The target is a DUF7878 domain-containing protein from Bacillales.

Target sequence: MNIIETKHTNANNITFEYEFTSKSESISNKQRADVPSILAVEALFIIKINDERYFEAELAILEFYKALFEWKTKVRDNFVPEFHYYTIEYGEYEDGALISLWPFSHQAKVTSIWAEADLHNVFERDYVVAAFCALEQRLREDIEGYFHIDLKYFLQHIPEHIPYFDDEEAT

Starting minibinder sequence: GMSVAEEIKAIFRLAVEIKEAKGDPEKQKELREQLNEVIKELKEKSPNKERVELVVYFVEESLAREAQ

This is the structural model for those sequences.
């Protein structure tokens, strides 16, 4: 079980935990352009808020990593974009994303359509942004170490699922 | 019965298994028949036709590339 914990002295704390459920040989650099092989790689992923489980699901972990990577490339000192993870495996788009980060002012909210409990889910913005950025870094290291792959060769091939929303029907 | 999410996971897993059975045509045929059945069920169950088309596209592209 990989645990990513960022301590915060005076407010809500968030912890990420994950364990790869696919075998280490399930993916190789030779399969970097094979989408079914990419999407079949799974990990159990858990979010805890103040040590209480908020989210738990087996994710297509390379798909999730790609969403984190793309979001992190857009983070700036004076601007934090929303983060939304949608998966090809669940397409009830009007329900919202599996995991979202909603920055507002100096705070941010973490939400999930699969939240297991009604927890206090608002954090200091810089704290939780740092936690998501650390998650991206550690998940990259752990994926590369466990599967013996180099994610830079995969990034262009990992599908990014951005669903179409009903109120965007002007297409 | 399986949920839509479980069917999509199974479809990707079956595509991988077909490729892993390279050199065993009878096993590949059996797995392909299973894959076609799950895709049929997904098409009947899922209201999101775009997602179904995308799932099928990824699988067929992968299998077509392997058959070369």
């Amino acid at each position: 079980m990989n645990i990513i914990e960022t301590k915060h002295t005076n407010a809500n704390n968030i912890t990420f935990e994950y364990e790869f459920t696919s075998k280490s040989e399930s993916i190789s650099n030779k399969q970097r352009a094979d989408v079914p092989s990419i999407l079949a790689v799974e990990a159990l992923f858990i979010i805890k808020i103040n040590d209480e489980r908020y989210f738990e699901a087996e994710l297509a972990i390379l798909e999730f990593y790609k969403a984190l990577f793309e979001w992190k490339t857009k983070v700036r000192d004076n601007f934090v974009p929303e983060f939304h993870y949608y998966t090809i495996e669940y397409g009830e788009y009007e329900d919202g994303a599996l995991i979202s980060l909603w920055p507002f002012s100096h705070q941010a909210k973490v939400t999930s359509i699969w939240a297991e409990a009604d927890l206090h889910n608002v954090f200091e913005r810089d704290y939780v942004v740092a936690a998501f950025c650390a998650l991206e870094q550690r998940l990259r290291e752990d994926i590369e170490g466990y599967f013996h792959i180099d994610l830079k060769y995969f990034l262009q091939h990992i599908p990014e699922h951005i669903p179409y929303f009903d109120d965007e029907e002007a297409t | 019965g399986m949920s839509v999410a479980e069917e999509i996971k199974a479809i990707f897993r079956l595509a991988v298994e077909i490729k892993e059975a390279k050199g065993d045509p009878e096993k590949q045929k059996e797995l392909r028949e299973q894959l076609n059945e799950v895709i049929k069920e997904l098409k009947e169950k899922s209201p999101n036709k775009e997602r179904v088309e995308l799932v099928v596209y990824f699988v067929e592209e992968s299998l077509a590339r392997e058959a070369q």

All structures and effects on binding described here are a model's predictions, presumably reasonable guesses but not measurements.

The first trial makes the binder substitutions Lys9Arg+Lys19Ala+Glu50Ser, and predicted binding is much weaker. In helix 1, Lys9 forms salt bridges with the target's Glu42 and Glu89 and a hydrogen bond to its Glu58 backbone. Arginine keeps the charge but merely rests against Glu89. Ala19 gives up a salt bridge to the target's Asp34, although the binder's Arg65 gains one, and position 50 hardly touches the target. The lost lysine contacts are the likely cost, and the starting sequence remains the working design.

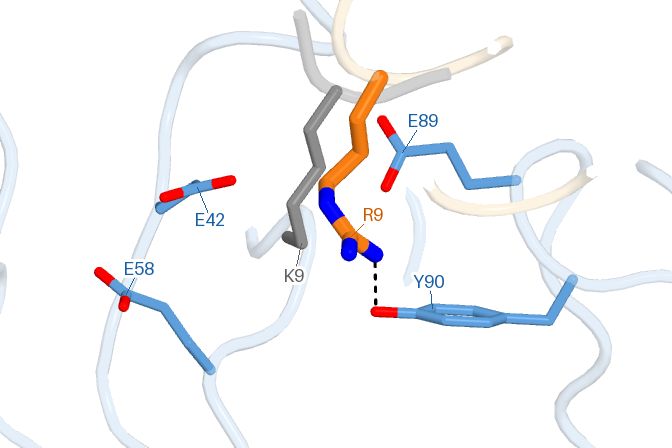
Lys9Arg near the target's Glu42, Glu58, Glu89 and Tyr90, with the old side chain gray, the new one orange and target residues blue. Only one of the repeated predictions is pictured each time, with dashes for its possible hydrogen bonds; the text follows the consensus of the predictions, so the two can differ.

With Lys9Phe+Phe12Tyr+Lys19Arg, predicted affinity is far lower. Phenylalanine cannot replace the salt bridges of Lys9, and Tyr12 adds a hydroxyl where Phe12 lies against the target's nonpolar Pro36, Leu39 and Ile88. Either could be costly, but the variant cannot be placed reliably on the target, so its contacts are unknown.

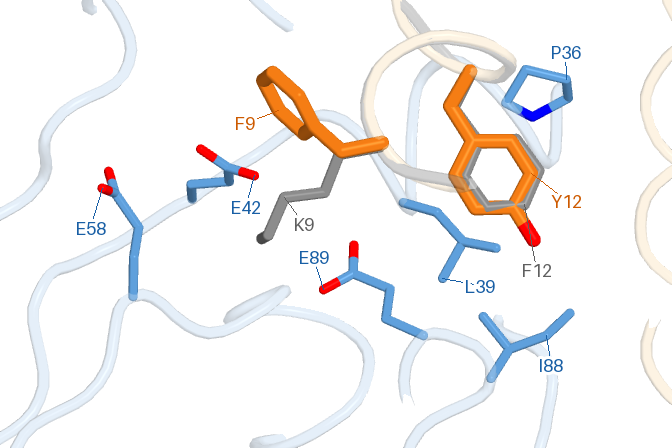
Lys9Phe+Phe12Tyr laid onto the earlier design's pose, with the target's Pro36, Leu39, Glu42, Glu58, Ile88 and Glu89.

Ala15Gln+Val55His is predicted to be very harmful. Ala15 in helix 1 sits against the target's Pro36, and Val55 in helix 3 against its Ile88. Larger, more polar side chains may fit these nonpolar spots poorly, though the binding geometry is again too uncertain to tell.

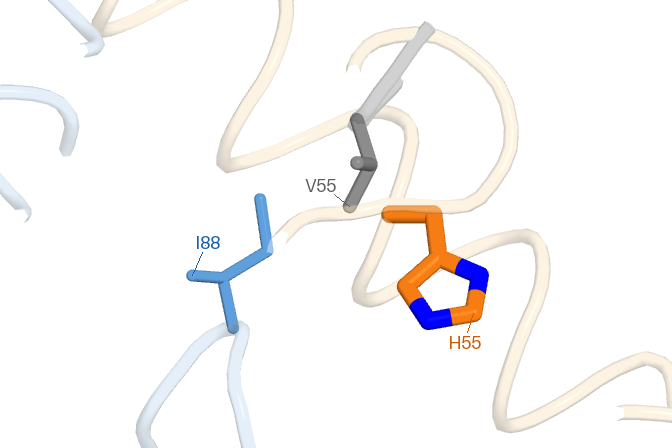
Val55His laid onto the earlier design's pose, beside the target's Ile88.

Next comes Pro47Lys, and the modelled interaction gets weaker. This binder loop proline only grazes the target's Glu92, and the lysine finds no lasting partner. Elsewhere the binder's Ala5 and Arg51 gain contacts with the target's Tyr90 and His161, respectively, so the contacts do not explain the decline.

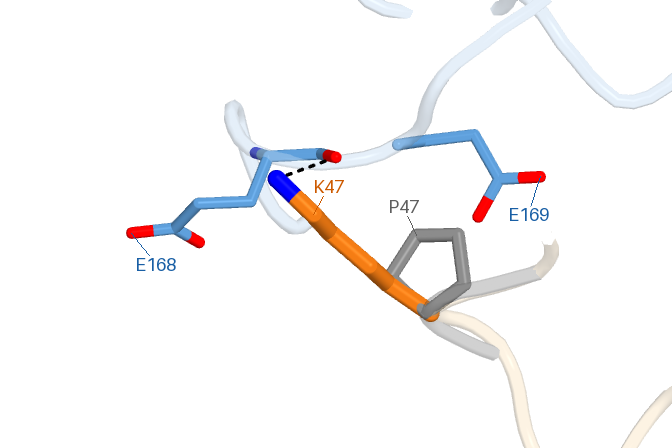
Pro47Lys with the old binder laid onto the new pose, shown with the target's Glu168 and Glu169.

Arg51Leu gives stronger predicted binding. The helix 3 arginine lies along the target's Ile88, Tyr90 and Gly91 without forming a salt bridge. Leucine keeps Ile88 and Gly91 and reaches His161, while the binder's Ala5 meets Tyr90. A shorter, uncharged side chain probably suits a spot that offers the charge no partner. Although Lys9 loses its salt bridge to the target's Glu89, this variant becomes the working design.

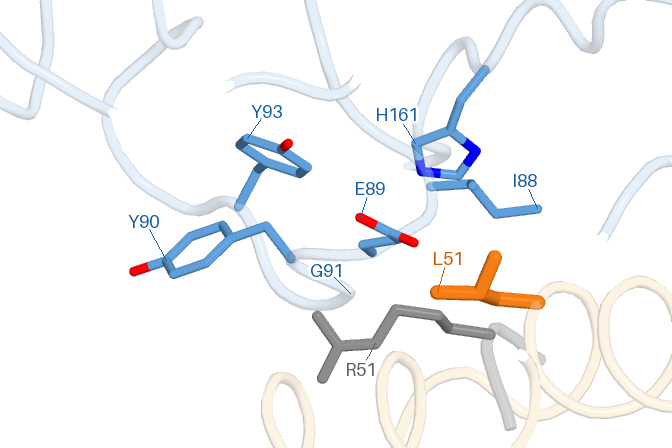
Arg51Leu among the target's Ile88, Glu89, Tyr90, Gly91, Tyr93 and His161.

Under Val4His+Ser62Trp, the modelled interface deteriorates sharply. Position 4 is peripheral with either residue. Ser62, in helix 3, hydrogen-bonds to the target's Asp34 beside Pro36, whereas tryptophan touches both without that bond. The binder's Ala15 also loses Pro36, and its Arg65 loses a hydrogen bond to the target's Ala33 backbone, suggesting that the bulky ring disturbs this corner.

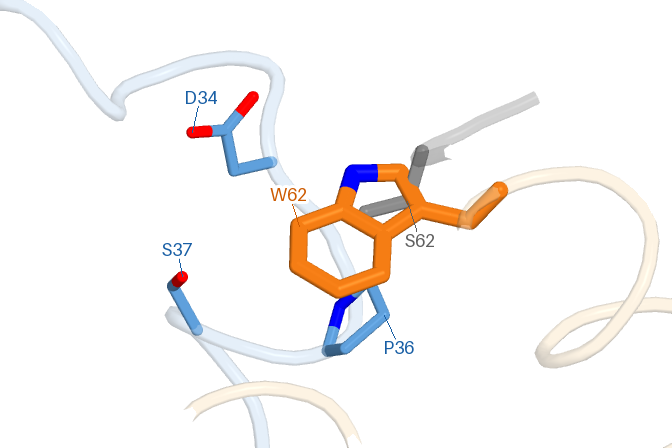
Ser62Trp beside the target's Asp34, Pro36 and Ser37.

The pair Pro47Lys+Phe58Tyr raises predicted affinity. The binder's backbone at position 47 now hydrogen-bonds to the target's Glu92, and in helix 3 Tyr58 keeps the phenylalanine's contacts with the target's Val35, Ile88 and Pro159. Pro47Lys alone was predicted to be harmful, but that was before Leu51 arrived, so the gain cannot be assigned to either substitution. Both enter the working design.

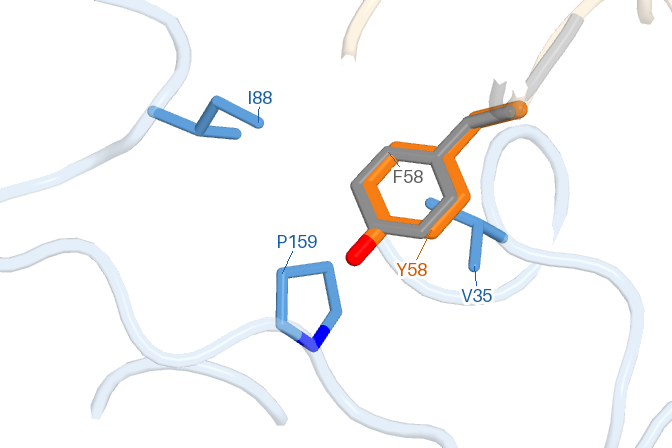
Phe58Tyr against the target's Val35, Ile88 and Pro159.

Predicted binding is much weaker with Phe12Asn+Lys19Arg+Tyr58Ile. Asn12 hydrogen-bonds to the target's Glu89 but abandons Pro36, Leu39 and Ile88. Ile58 touches the target's Val35 and Pro36 but no longer reaches Ile88 or Pro159. Arg19 keeps the salt bridge to Asp34 while losing a hydrogen bond to Ser37. Removing both aromatic rings probably leaves too much of the target's hydrophobic surface uncovered.

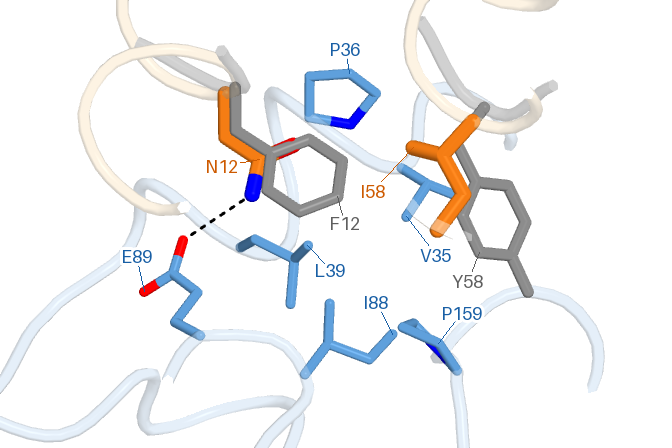
Phe12Asn+Tyr58Ile with the target's Val35, Pro36, Leu39, Ile88, Glu89 and Pro159.

Ala5Glu+Lys19Ser+Tyr58Lys lowers predicted affinity. Glu5 still touches the target's Tyr90, but Ser19 lets go of Asp34 and Ser37, and Lys58 retains only Val35 of the tyrosine's partners. A flexible, charged chain seems a poor stand-in for a ring here, though the loss at position 19 may matter too.

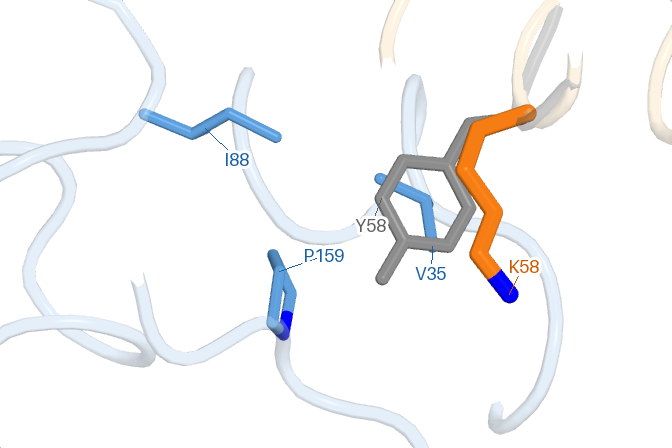
Tyr58Lys near the target's Val35, Ile88 and Pro159.

The trial of Ala5Ser+Glu50Tyr+Ser62Glu leaves the modelled interaction far weaker. Ser5 trades contact with the target's Tyr90 for a hydrogen bond to the Glu89 backbone, and Tyr50 reaches the target's Tyr164. Glu62, however, replaces the hydrogen bond to Asp34 with a negative charge right beside that aspartate. Repulsion plausibly outweighs the new contacts.

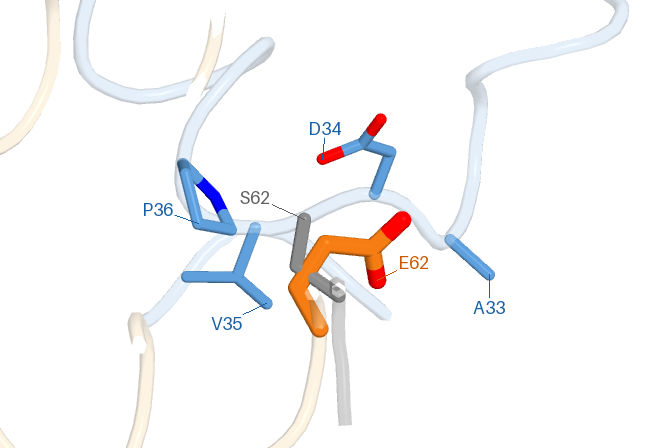
Ser62Glu beside the target's Ala33, Asp34, Val35 and Pro36.

Ser46Glu is predicted to be harmful. The binder's loop serine only skims the target's Glu92, and glutamate brings a like charge close to it. The binder's Val4 and Ala5 also lose their contacts with Glu92 and Tyr90, respectively. Even a marginal position appears sensitive to the target's negative charge.

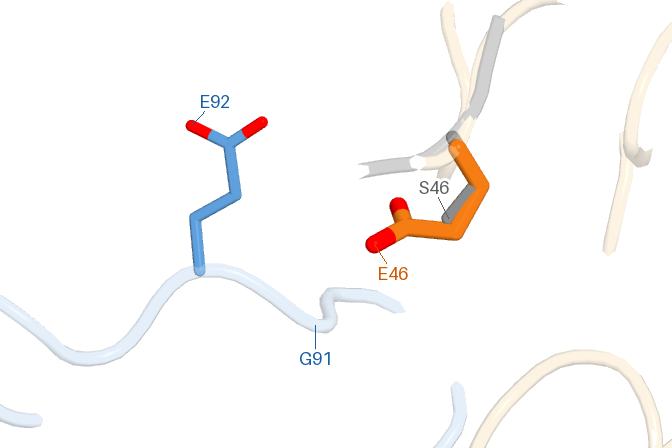
Ser46Glu near the target's Gly91 and Glu92, with the old binder laid onto the new pose.

With Ala5Val+Asn48Ser+Leu51Asn, the modelled interface improves. In helix 1, Val5 extends the alanine's contact with the target's Tyr90 to Glu89 and Trp114. Asn51, still uncharged, stays against Gly91 and hydrogen-bonds to the target's Ile88 backbone, while Ser48 in the loop only brushes Gly91 and Glu92. The binder's Lys9 also regains its bonds to Glu89 and the Glu58 backbone. Fuller packing and added hydrogen bonds may both contribute, and all three substitutions join the working design.

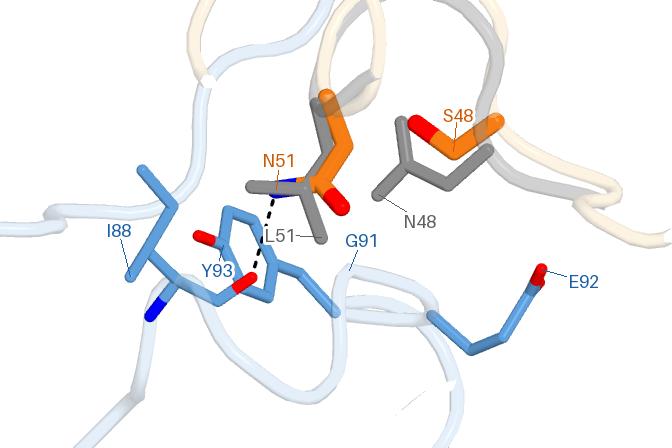
Leu51Asn+Asn48Ser near the target's Ile88, Gly91, Glu92 and Tyr93, with the old binder laid onto the new pose.

Lys47Arg leaves predicted binding about the same. Both residues lie against the target's Glu92 and hydrogen-bond to it through their own backbone, which an exchange of long, positive side chains need not disturb. The working design keeps lysine.

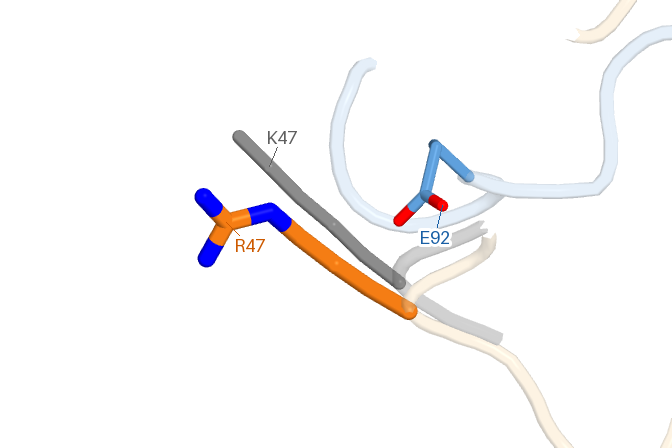
Lys47Arg beside the target's Glu92.

For Val5His+Lys9His, predicted affinity is much lower. His5 touches the target's Trp114 but loses Glu89 and Tyr90. His9 hydrogen-bonds to the target's Glu42 and Glu89, but the salt bridges and the bond to the Glu58 backbone disappear. Histidine is shorter than lysine and mostly neutral, so it probably answers this acidic cluster less well.

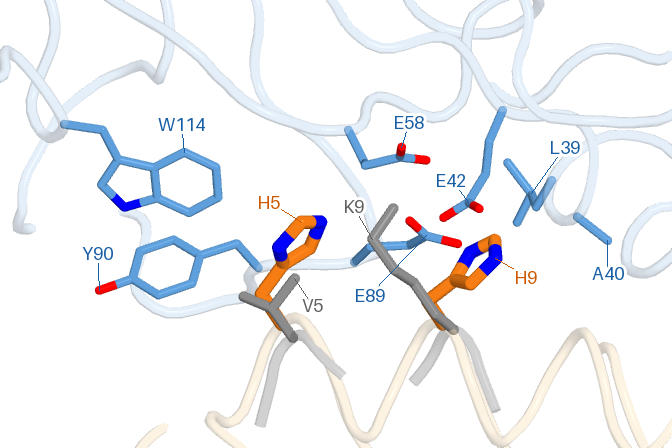
Val5His+Lys9His with the target's Leu39, Ala40, Glu42, Glu58, Glu89, Tyr90 and Trp114.

The modelled interface deteriorates greatly with Lys9Gln+Asn51Asp+Arg65Glu. Gln9 offers the target's Glu42 and Glu89 hydrogen bonds without a charge. Asp51 bonds to the target's His161 instead of the Ile88 backbone, and Glu65 loses the arginine's bond to the Ala33 backbone. Each substitution also makes the binder more negative, which likely suits this acidic surface poorly.

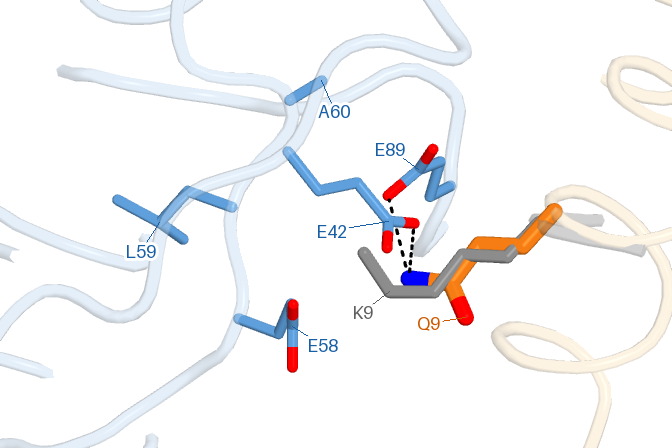
Lys9Gln near the target's Glu42, Glu58, Leu59, Ala60 and Glu89.

Val16Asp on its own makes predicted binding far weaker. The helix 1 valine rests on the target's Pro36 and Ser37. Aspartate hydrogen-bonds to Ser37 but leaves Pro36, as does the neighbouring Ala15, and it sits near the target's Asp34. Lost nonpolar packing and charge repulsion probably compound each other.

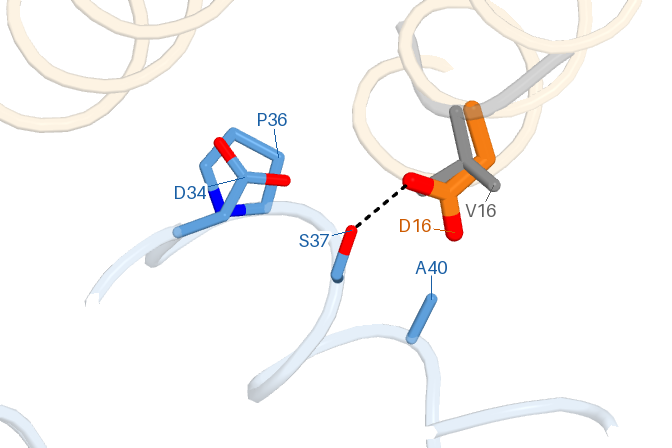
Val16Asp among the target's Asp34, Pro36, Ser37 and Ala40.

When Lys9His is made alone, the modelled interaction gets weaker. Hydrogen bonds to the target's Glu42 and Glu89 again replace the salt bridges, and the Glu58 backbone bond is lost, supporting the value of lysine here. The decline is smaller than with Val5His+Lys9His, which suggests that losing Val5 carried its own cost.

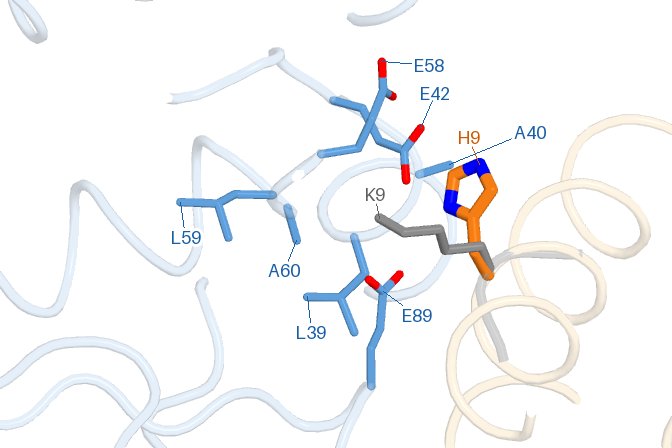
Lys9His with the target's Leu39, Ala40, Glu42, Glu58, Leu59, Ala60 and Glu89.

Ile8Thr+Leu54Ile is predicted to be harmless, with no clear gain. Thr8 in helix 1 still touches the target's Glu89, and Ile54 in helix 3 still touches its Ile88. The preserved contacts may explain the tolerance, and the working design is unchanged.

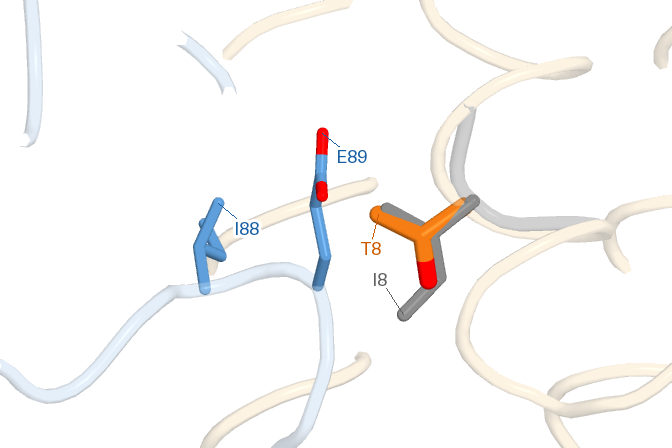
Ile8Thr beside the target's Ile88 and Glu89.

The best design overall carries Ala5Val+Pro47Lys+Asn48Ser+Arg51Asn+Phe58Tyr relative to the start. Its predicted binding is much stronger, and its interface is modelled with confidence.

Final sequence: GMSVVEEIKAIFRLAVEIKEAKGDPEKQKELREQLNEVIKELKEKSKSKENVELVVYYVEESLAREAQ

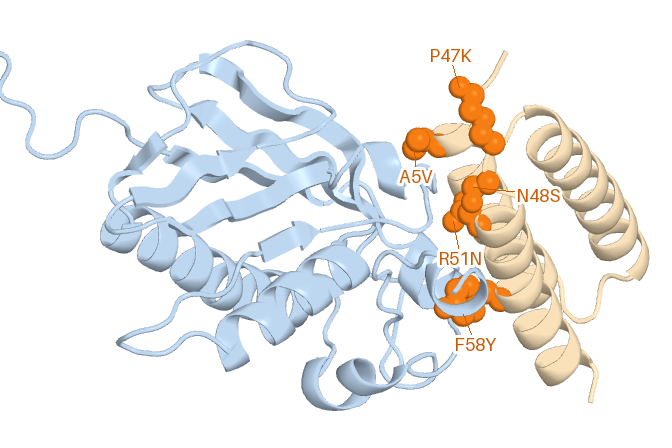
The whole final complex, with the target pale blue, the binder pale orange and side chains that differ from the start as orange spheres.

The predictions favor a binder that covers the target's hydrophobic Val35, Pro36, Leu39, Ile88 and Pro159. That means aromatic rings at binder positions 12 and 58, compact nonpolar residues at 15, 16 and 55, and an aliphatic residue at 54. Valine at 5 adds packing against the target's Tyr90 and Trp114. Position 51 does best uncharged, with leucine for packing or asparagine for a bond to the Ile88 backbone. Several of these preferences rest on combined substitutions and are correspondingly less certain.

Around that patch, the predictions favor partners for the target's acidic residues: lysine at binder position 9 for Glu42 and Glu89, lysine at 19 and a small hydrogen-bonding serine at 62 for Asp34, and lysine or arginine at 47, whose backbone bonds to Glu92. They argue against replacing Lys9, removing the aromatic rings, crowding positions 15, 55 and 62, and placing negative charge at 16, 46 or 62, where it faces the target's Asp34 or Glu92.